# Nanobody mutations against a bacterial lactoylglutathione lyase

Target, bacterial lactoylglutathione lyase: MHLNHLDLCVPDVRETSEFFERFFGFRCQREKGRDALAILQDEAGFTLVISRLRAGDPTSYPAQFHVGFLLESEAAVQEAYDRMREANAENVSPLRDVRGGPVFYTRAPGGVLVEVSHRG

Starting nanobody, numbered sequentially along the chain: QVQLQESGGGLVQAGGSLRLSCTASGRTFSDYTMGWFRQAPGKDREFVAAINSFDGLTDNAGSVKGRFTISRDNAKNTVYLQMNSLKPEDTAVYYCAANKGYVFVGPDDVEYWGQGTQVTVSS

Computed backbone of the complex, before any changes:
């Protein structure tokens, strides 16, 4: 068995779901009701659900919480980085090195930290 | 509420080494991810290295990989940057930085800045 489903609770479902569609290869499975709930799927069949935070709940995840896209090559990390920079995406770090591999970080709408990296 | 003070800057010849220190006062040092940014004349402030407060993860700018090492001593409220194999392009004002995050995504993540210390690398 493998992990194939994640639910992220965020203040703005449309904004966050559009971010993952634009930059991370997800597609929304339906458009109706998208402001309340979005069900996204990537080409590998991983299901990412973006759901609405209830009023009064904390508006951010713990500081160490993050999701990661561990890509197959250094070139793939560079291509993802270039795409986000060309789109003038906010909150994108420069390319860095962690444990000998290339990495960059970005914050999705809703404050979720995203790692994009390759581990050689 | 946190004050950061850098020291250890100076003039050094290319190929040489320096060790920067940054001491924190005020609030609990061990809760903060600590790092270094630098600013060369006419350029934007850029990330150099960081060490977080959660699992000790370090990250480094690609330009300093293998040459600079960040470390921390929570008992002394101090973060260190060991800079080896210095190059003229490392010449900059180096700023200590702190936030409560897992990493620094960019300069806008910084909650507290130090005053800066000058590092000059001559050829």
């Amino acid at each position: 068995m493998h992990l194939n489903h994640l639910d992220l609770c965020v203040p703005d479902v449309r904004e966050t779901s559009e971010f993952f569609e634009r930059f991370f290869g997800f597609r929304c499975q339906r458009e109706k009701g998208r402001d309340a709930l979005a069900i996204l799927q990537d080409e590998a069949g991983f299901t990412l659900v973006i759901s609405r935070l209830r009023a009064g709940d904390p508006t951010s995840y713990p500081a160490q919480f993050h999701v990661g896209f561990l890509l197959e090559s250094e070139a793939a990390v560079q291509e993802a980085y270039d795409r986000m920079r060309e789109a003038n995406a906010e909150n994108v770090s420069p390319l860095r090195d962690v444990r000998g591999g290339p990495v960059f970080y970005t914050r999705a709408p809703g404050g979720v930290l995203v790692e994009v990296s390759h581990r050689g | 509420q946190v004050q950061l003070q850098e020291s250890g800057g100076g003039l050094v010849q290319a190929g040489g080494s320096l060790r920067l220190s940054c001491t924190a006062s005020g609030r609990t040092f061990s809760d903060y991810t600590m790092g270094w940014f630098r600013q060369a004349p006419g350029k934007d402030r850029e990330f150099v290295a960081a060490i977080n407060s959660f699992d000790g993860l370090t990250d480094n700018a690609g330009s300093v990989k293998g040459r600079f090492t960040i470390s921390r001593d929570n008992a002394k409220n101090t973060v260190y940057l060991q800079m080896n194999s210095l190059k003229p392009e490392d010449t900059a004002v180096y700023y200590c930085a702190a936030n409560k995050g897992y990493v620094f995504v960019g300069p806008d993540d910084v909650e507290y800045w130090g005053q800066g210390t000058q590092v000059t690398v001559s050829s």

All structures and binding outcomes here are computer predictions, not measurements.

## Mutant 1: D59N

Q: The binder's D59, in CDR2, forms a salt bridge with target R96. In which direction does D59N move predicted binding?

A: Sharply downward. The model finds no reliable bound arrangement. Asparagine keeps aspartate's size but lacks its charge, so it probably holds the arginine less well.

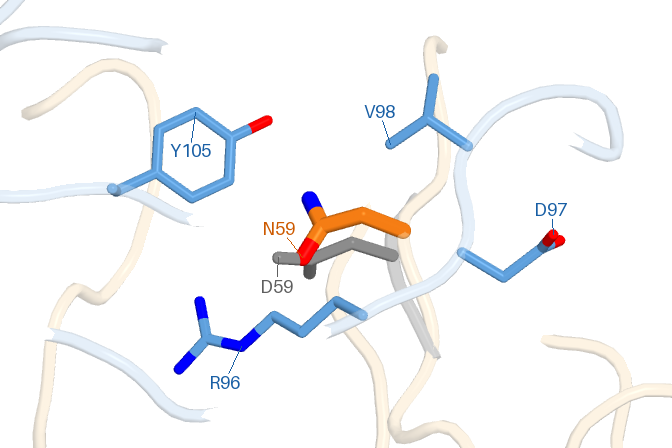
D59N near target R96, D97, V98 and Y105, with the old side chain gray, the new one orange and target residues blue. In every panel, a dashed line is a polar contact in that particular model; a bond that most other predictions lack is treated as absent in the text.

## Mutant 2: F104V + D109E

Q: In the binder's CDR3, the F104 backbone hydrogen-bonds to target R96, and D109 forms a salt bridge with target R107. Is F104V + D109E a predicted upgrade or downgrade?

A: A large downgrade, with no dependable placement on the target. One mutation removes an aromatic ring and the other lengthens an acid, and this mutant cannot separate their effects.

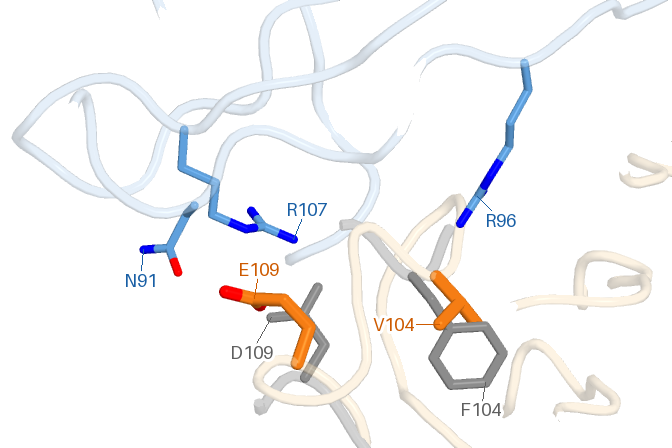
F104V + D109E with target N91, R96 and R107.

## Mutant 3: Y102T

Q: The binder's Y102, in CDR3, rests against target Q64, H66 and L113. Would Y102T be expected to disrupt binding?

A: Yes, severely, and the modelled complex becomes uncertain. Threonine is probably too short to replace a ring that spans these residues.

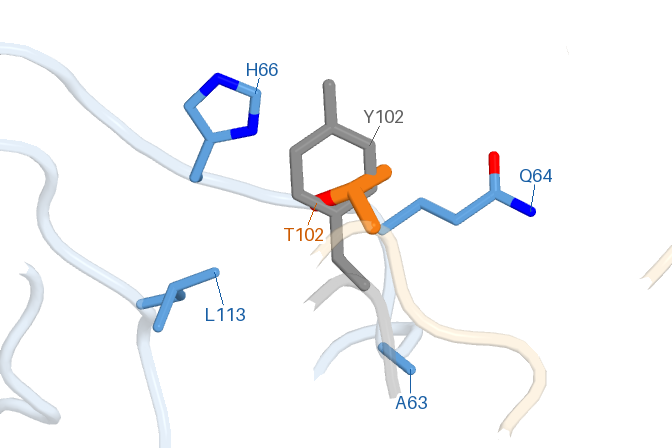
Y102T with target A63, Q64, H66 and L113.

## Mutant 4: F104L

Q: The binder's F104 meets target R96 through a backbone hydrogen bond. Is F104L predicted to bind worse than the parent sequence?

A: Yes, far worse, with no trustworthy docking. Leucine has the same backbone, so that contact does not explain the loss. The ring may help shape CDR3.

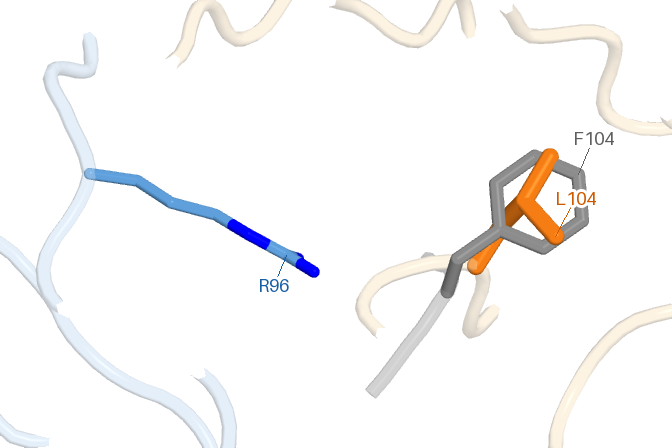
F104L overlaid on the earlier design's pose, beside target R96.

## Mutant 5: D109E

Q: The binder's D109 pairs with the positive charge of target R107. Is predicted binding preserved, improved or reduced after D109E?

A: Improved, and D109E enters the parent sequence. E109 keeps the salt bridge, and its extra methylene may let it meet the arginine more comfortably. This also points to F104V as the likely problem in mutant 2.

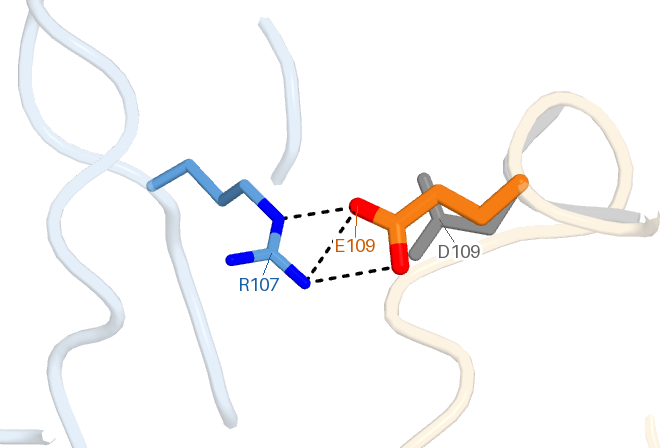
D109E beside target R107.

## Mutant 6: V103S + E109Q

Q: The binder's V103, in CDR3, lies against target Y105 and L113, while its E109 bridges to target R107. Which way does V103S + E109Q shift computed binding?

A: Steeply downward, leaving the binder's position unresolved. Serine gives up nonpolar surface and glutamine gives up the charge, and either loss could be responsible.

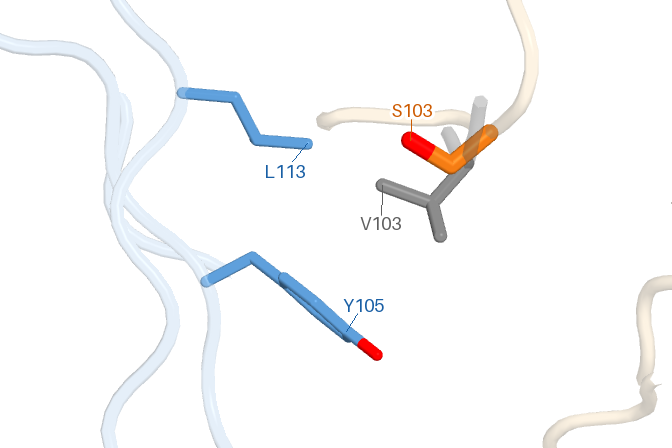
V103S overlaid on the earlier design's pose, near target Y105 and L113.

## Mutant 7: V103L

Q: The binder's V103 makes nonpolar contact with target Y105 and L113. For predicted binding, is V103L an upgrade or a downgrade?

A: A large downgrade, and no convincing complex emerges. Leucine is also hydrophobic, which suggests that this site cares about valine's compact shape.

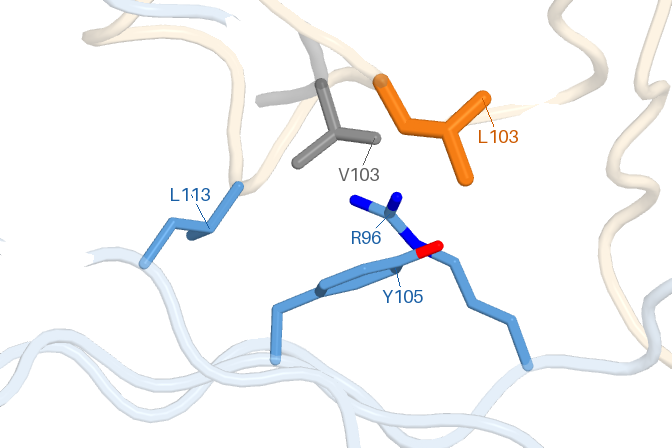
V103L with target R96, Y105 and L113.

## Mutant 8: L57S + V105W

Q: The binder's L57, in CDR2, touches target V98. Its V105, in CDR3, nestles among target N91, V92, S93, Y105 and R107, with a backbone hydrogen bond to target R96. Would L57S + V105W disrupt modelled binding?

A: Yes, badly, with no reliable fit. Tryptophan may overfill a closely surrounded site, and serine may weaken a hydrophobic contact, but neither is tested alone.

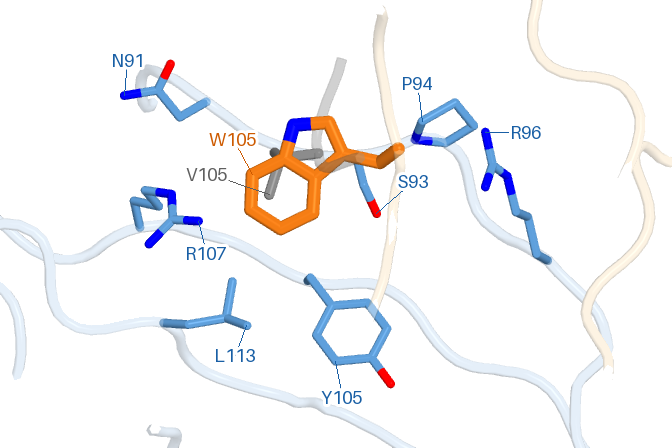
V105W among target N91, S93, P94, R96, Y105, R107 and L113.

## Mutant 9: Y102T

Q: The binder's Y102 covers target Q64, H66 and L113. With E109 now present, is Y102T predicted to bind worse than the parent sequence?

A: Yes, far worse, and the placement is again uncertain. The gain at binder position 109 apparently cannot make up for the missing ring.

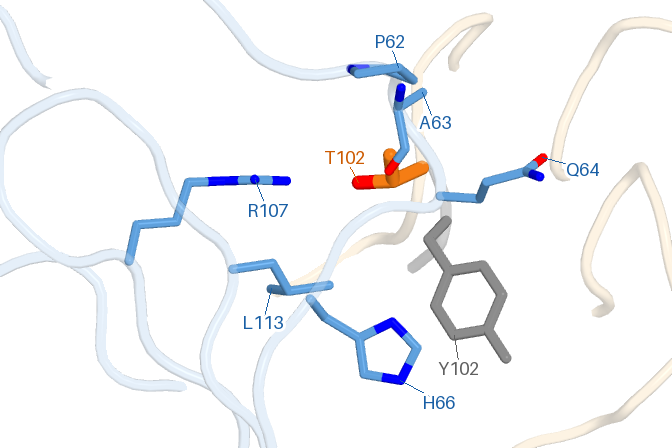
Y102T overlaid on the earlier design's pose, near target Q64, H66, R107 and L113.

## Mutant 10: L57V + D59H

Q: The binder's L57 contacts target V98, and its D59 pairs with target R96. Does L57V + D59H preserve, improve or reduce predicted binding?

A: It reduces it greatly, and the model cannot dock the binder with confidence. Valine has less reach, and histidine replaces the acid with a ring that may suit arginine poorly. Either could matter.

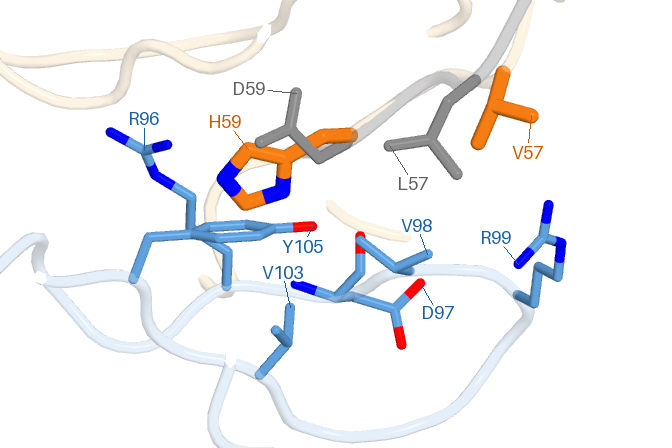
L57V + D59H overlaid on the earlier design's pose, near target R96, D97, V98 and R99.

## Mutant 11: Y102L

Q: The binder's Y102 sits against target Q64, H66 and L113. In which direction does Y102L move predicted binding?

A: Far downward. L102 touches the same residues, and binder L57 gains contact with target R99. However, binder F54 loses target Q64, and binder V105 loses target R107. Together with Y102T, this suggests that the tyrosine helps seat the wider interface.

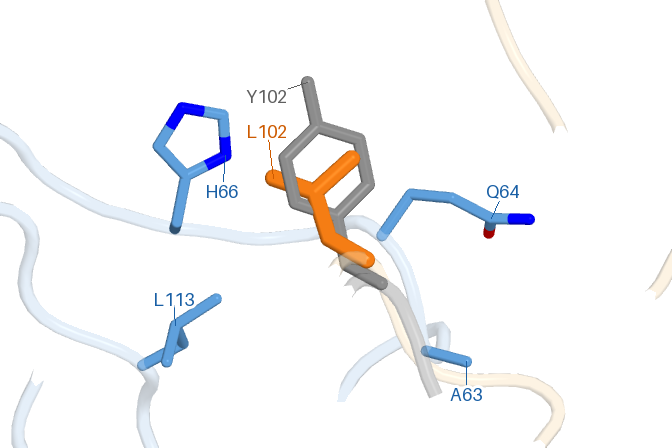
Y102L with target A63, Q64, H66 and L113.

## Mutant 12: T58S + D59Q

Q: The binder's T58, in CDR2, only grazes target D97 and V98, while its D59 forms the salt bridge with target R96. Is T58S + D59Q a predicted upgrade or downgrade?

A: An upgrade, and both mutations join the parent sequence. S58 remains at the margin, while Q59 hydrogen-bonds to target R96 and lies against both that arginine and target V98. Glutamine's length may allow packing that offsets the lost charge, as the shorter asparagine apparently cannot. Neither mutation is isolated, so the credit belongs to the pair.

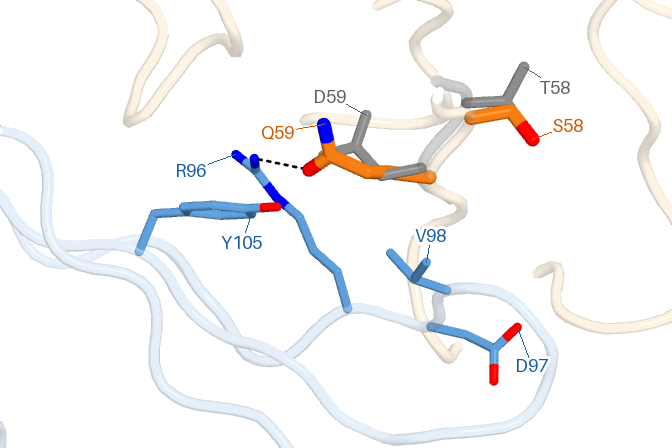
T58S + D59Q with target R96, D97, V98 and Y105.

## Mutant 13: F104L

Q: The backbone of binder F104 hydrogen-bonds to target R96. Would F104L be expected to disrupt binding in the updated parent sequence?

A: Yes, severely, again without a credible complex. The contacts leave this unexplained, but the repeat supports a structural role for the ring.

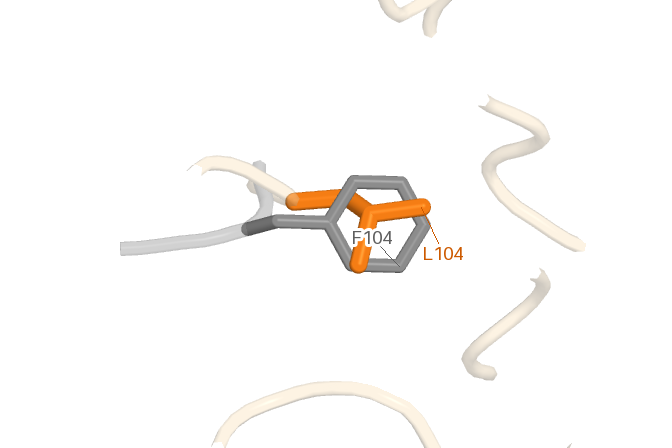
F104L overlaid on the earlier design's pose, with no target residue near enough to draw.

## Mutant 14: L57Y + S58L

Q: The binder's L57 leans on target V98, and its S58 just brushes target D97 and V98. Is L57Y + S58L predicted to bind worse than the parent sequence?

A: Yes, far worse. Y57 keeps the contact with target V98 and also touches and hydrogen-bonds to target Y105, while L58 stays peripheral. These contacts do not explain the drop, though the added bulk at either position might strain CDR2.

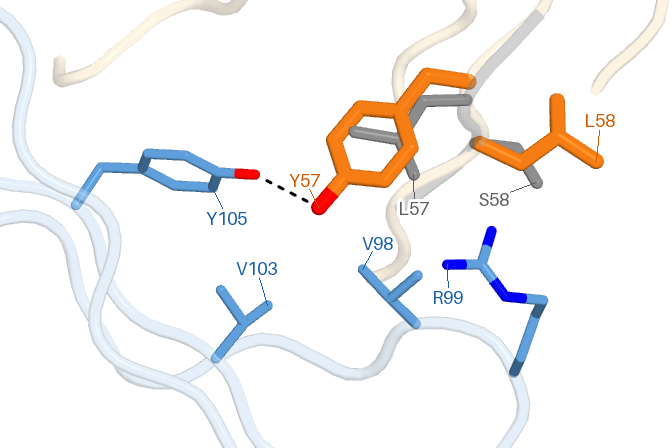
L57Y + S58L with target V98, R99, V103 and Y105.

## Mutant 15: V103L

Q: The binder's V103 fits against target Y105 and L113. With S58 and Q59 in place, is predicted binding preserved, improved or reduced after V103L?

A: Reduced, though less drastically than in mutant 7. L103 keeps both partners and binder K65 gains contact with target G100, but binder V105 loses contact with target Y105. The larger leucine may nudge its CDR3 neighbour out of place.

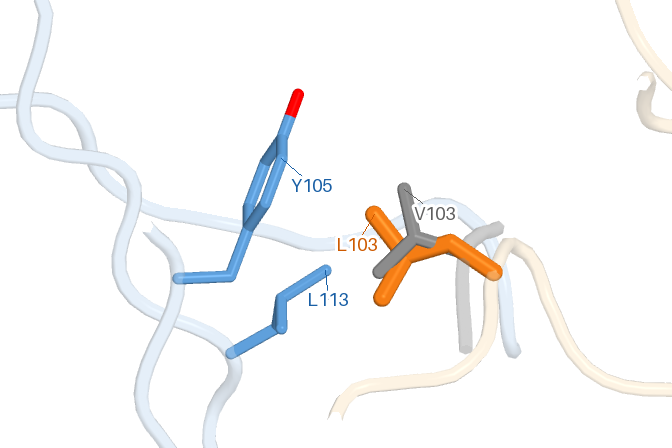
V103L with target Y105 and L113.

## Mutant 16: V105I + E109I

Q: The binder's V105 contacts target N91, V92, S93, Y105 and R107, and its backbone bonds to target R96. Its E109 pairs with target R107. Which way does V105I + E109I move computed binding?

A: Sharply downward, with no dependable bound structure. Isoleucine cannot form the salt bridge at binder position 109 and may crowd position 105, but the two effects are not separated.

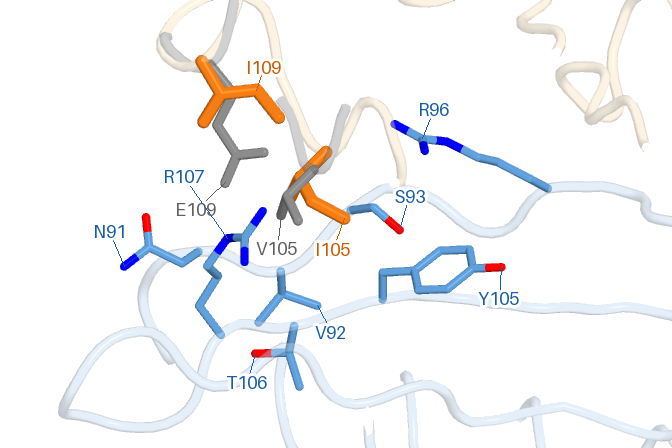
V105I + E109I overlaid on the earlier design's pose, near target N91, V92, S93, R96, Y105 and R107.

## What the target favors

The best design carries T58S + D59Q + E at position 109 from D109E. It is predicted to bind far better than the starting nanobody, with a confidently modelled interface.

Final sequence: QVQLQESGGGLVQAGGSLRLSCTASGRTFSDYTMGWFRQAPGKDREFVAAINSFDGLSQNAGSVKGRFTISRDNAKNTVYLQMNSLKPEDTAVYYCAANKGYVFVGPDEVEYWGQGTQVTVSS

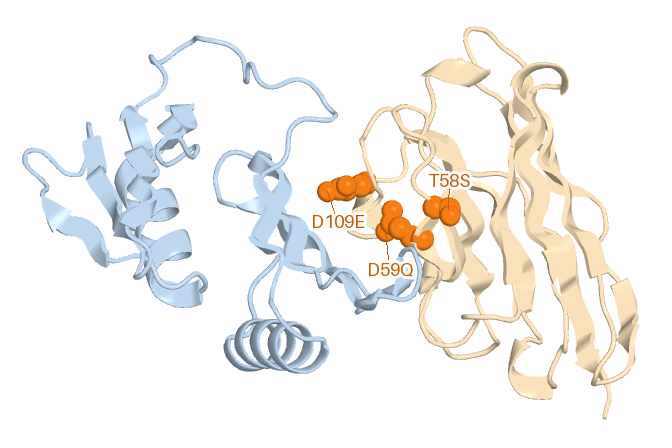
The final complex, with the target pale blue, the binder pale orange and the side chains that differ from the start as orange spheres.

The predictions favor a binder built around the target's R96–V98 strand. Target R96 takes hydrogen bonds from binder Q59 and the backbones of binder F104 and V105, and rests against framework F47. Target D97 holds framework N60 by a backbone hydrogen bond and K65 by a salt bridge, while binder F54 touches target Q64. F47, F54, N60 and K65 are never mutated, so their importance is untested.

In CDR2, the model favors a long polar glutamine at 59, together with serine at 58, and retains leucine at 57 against target V98. In CDR3, it favors tyrosine at 102 across target Q64, H66 and L113, compact valine at 103 against target Y105 and L113, and phenylalanine at 104, perhaps for loop shape. Position 109 does best with glutamate facing target R107.

The predictions argue against losing the ring at binder position 102 or 104, leucine at 103 and asparagine at 59. Changing L57, enlarging V105 and removing the charge at 109 also look risky, although each is seen only alongside another mutation.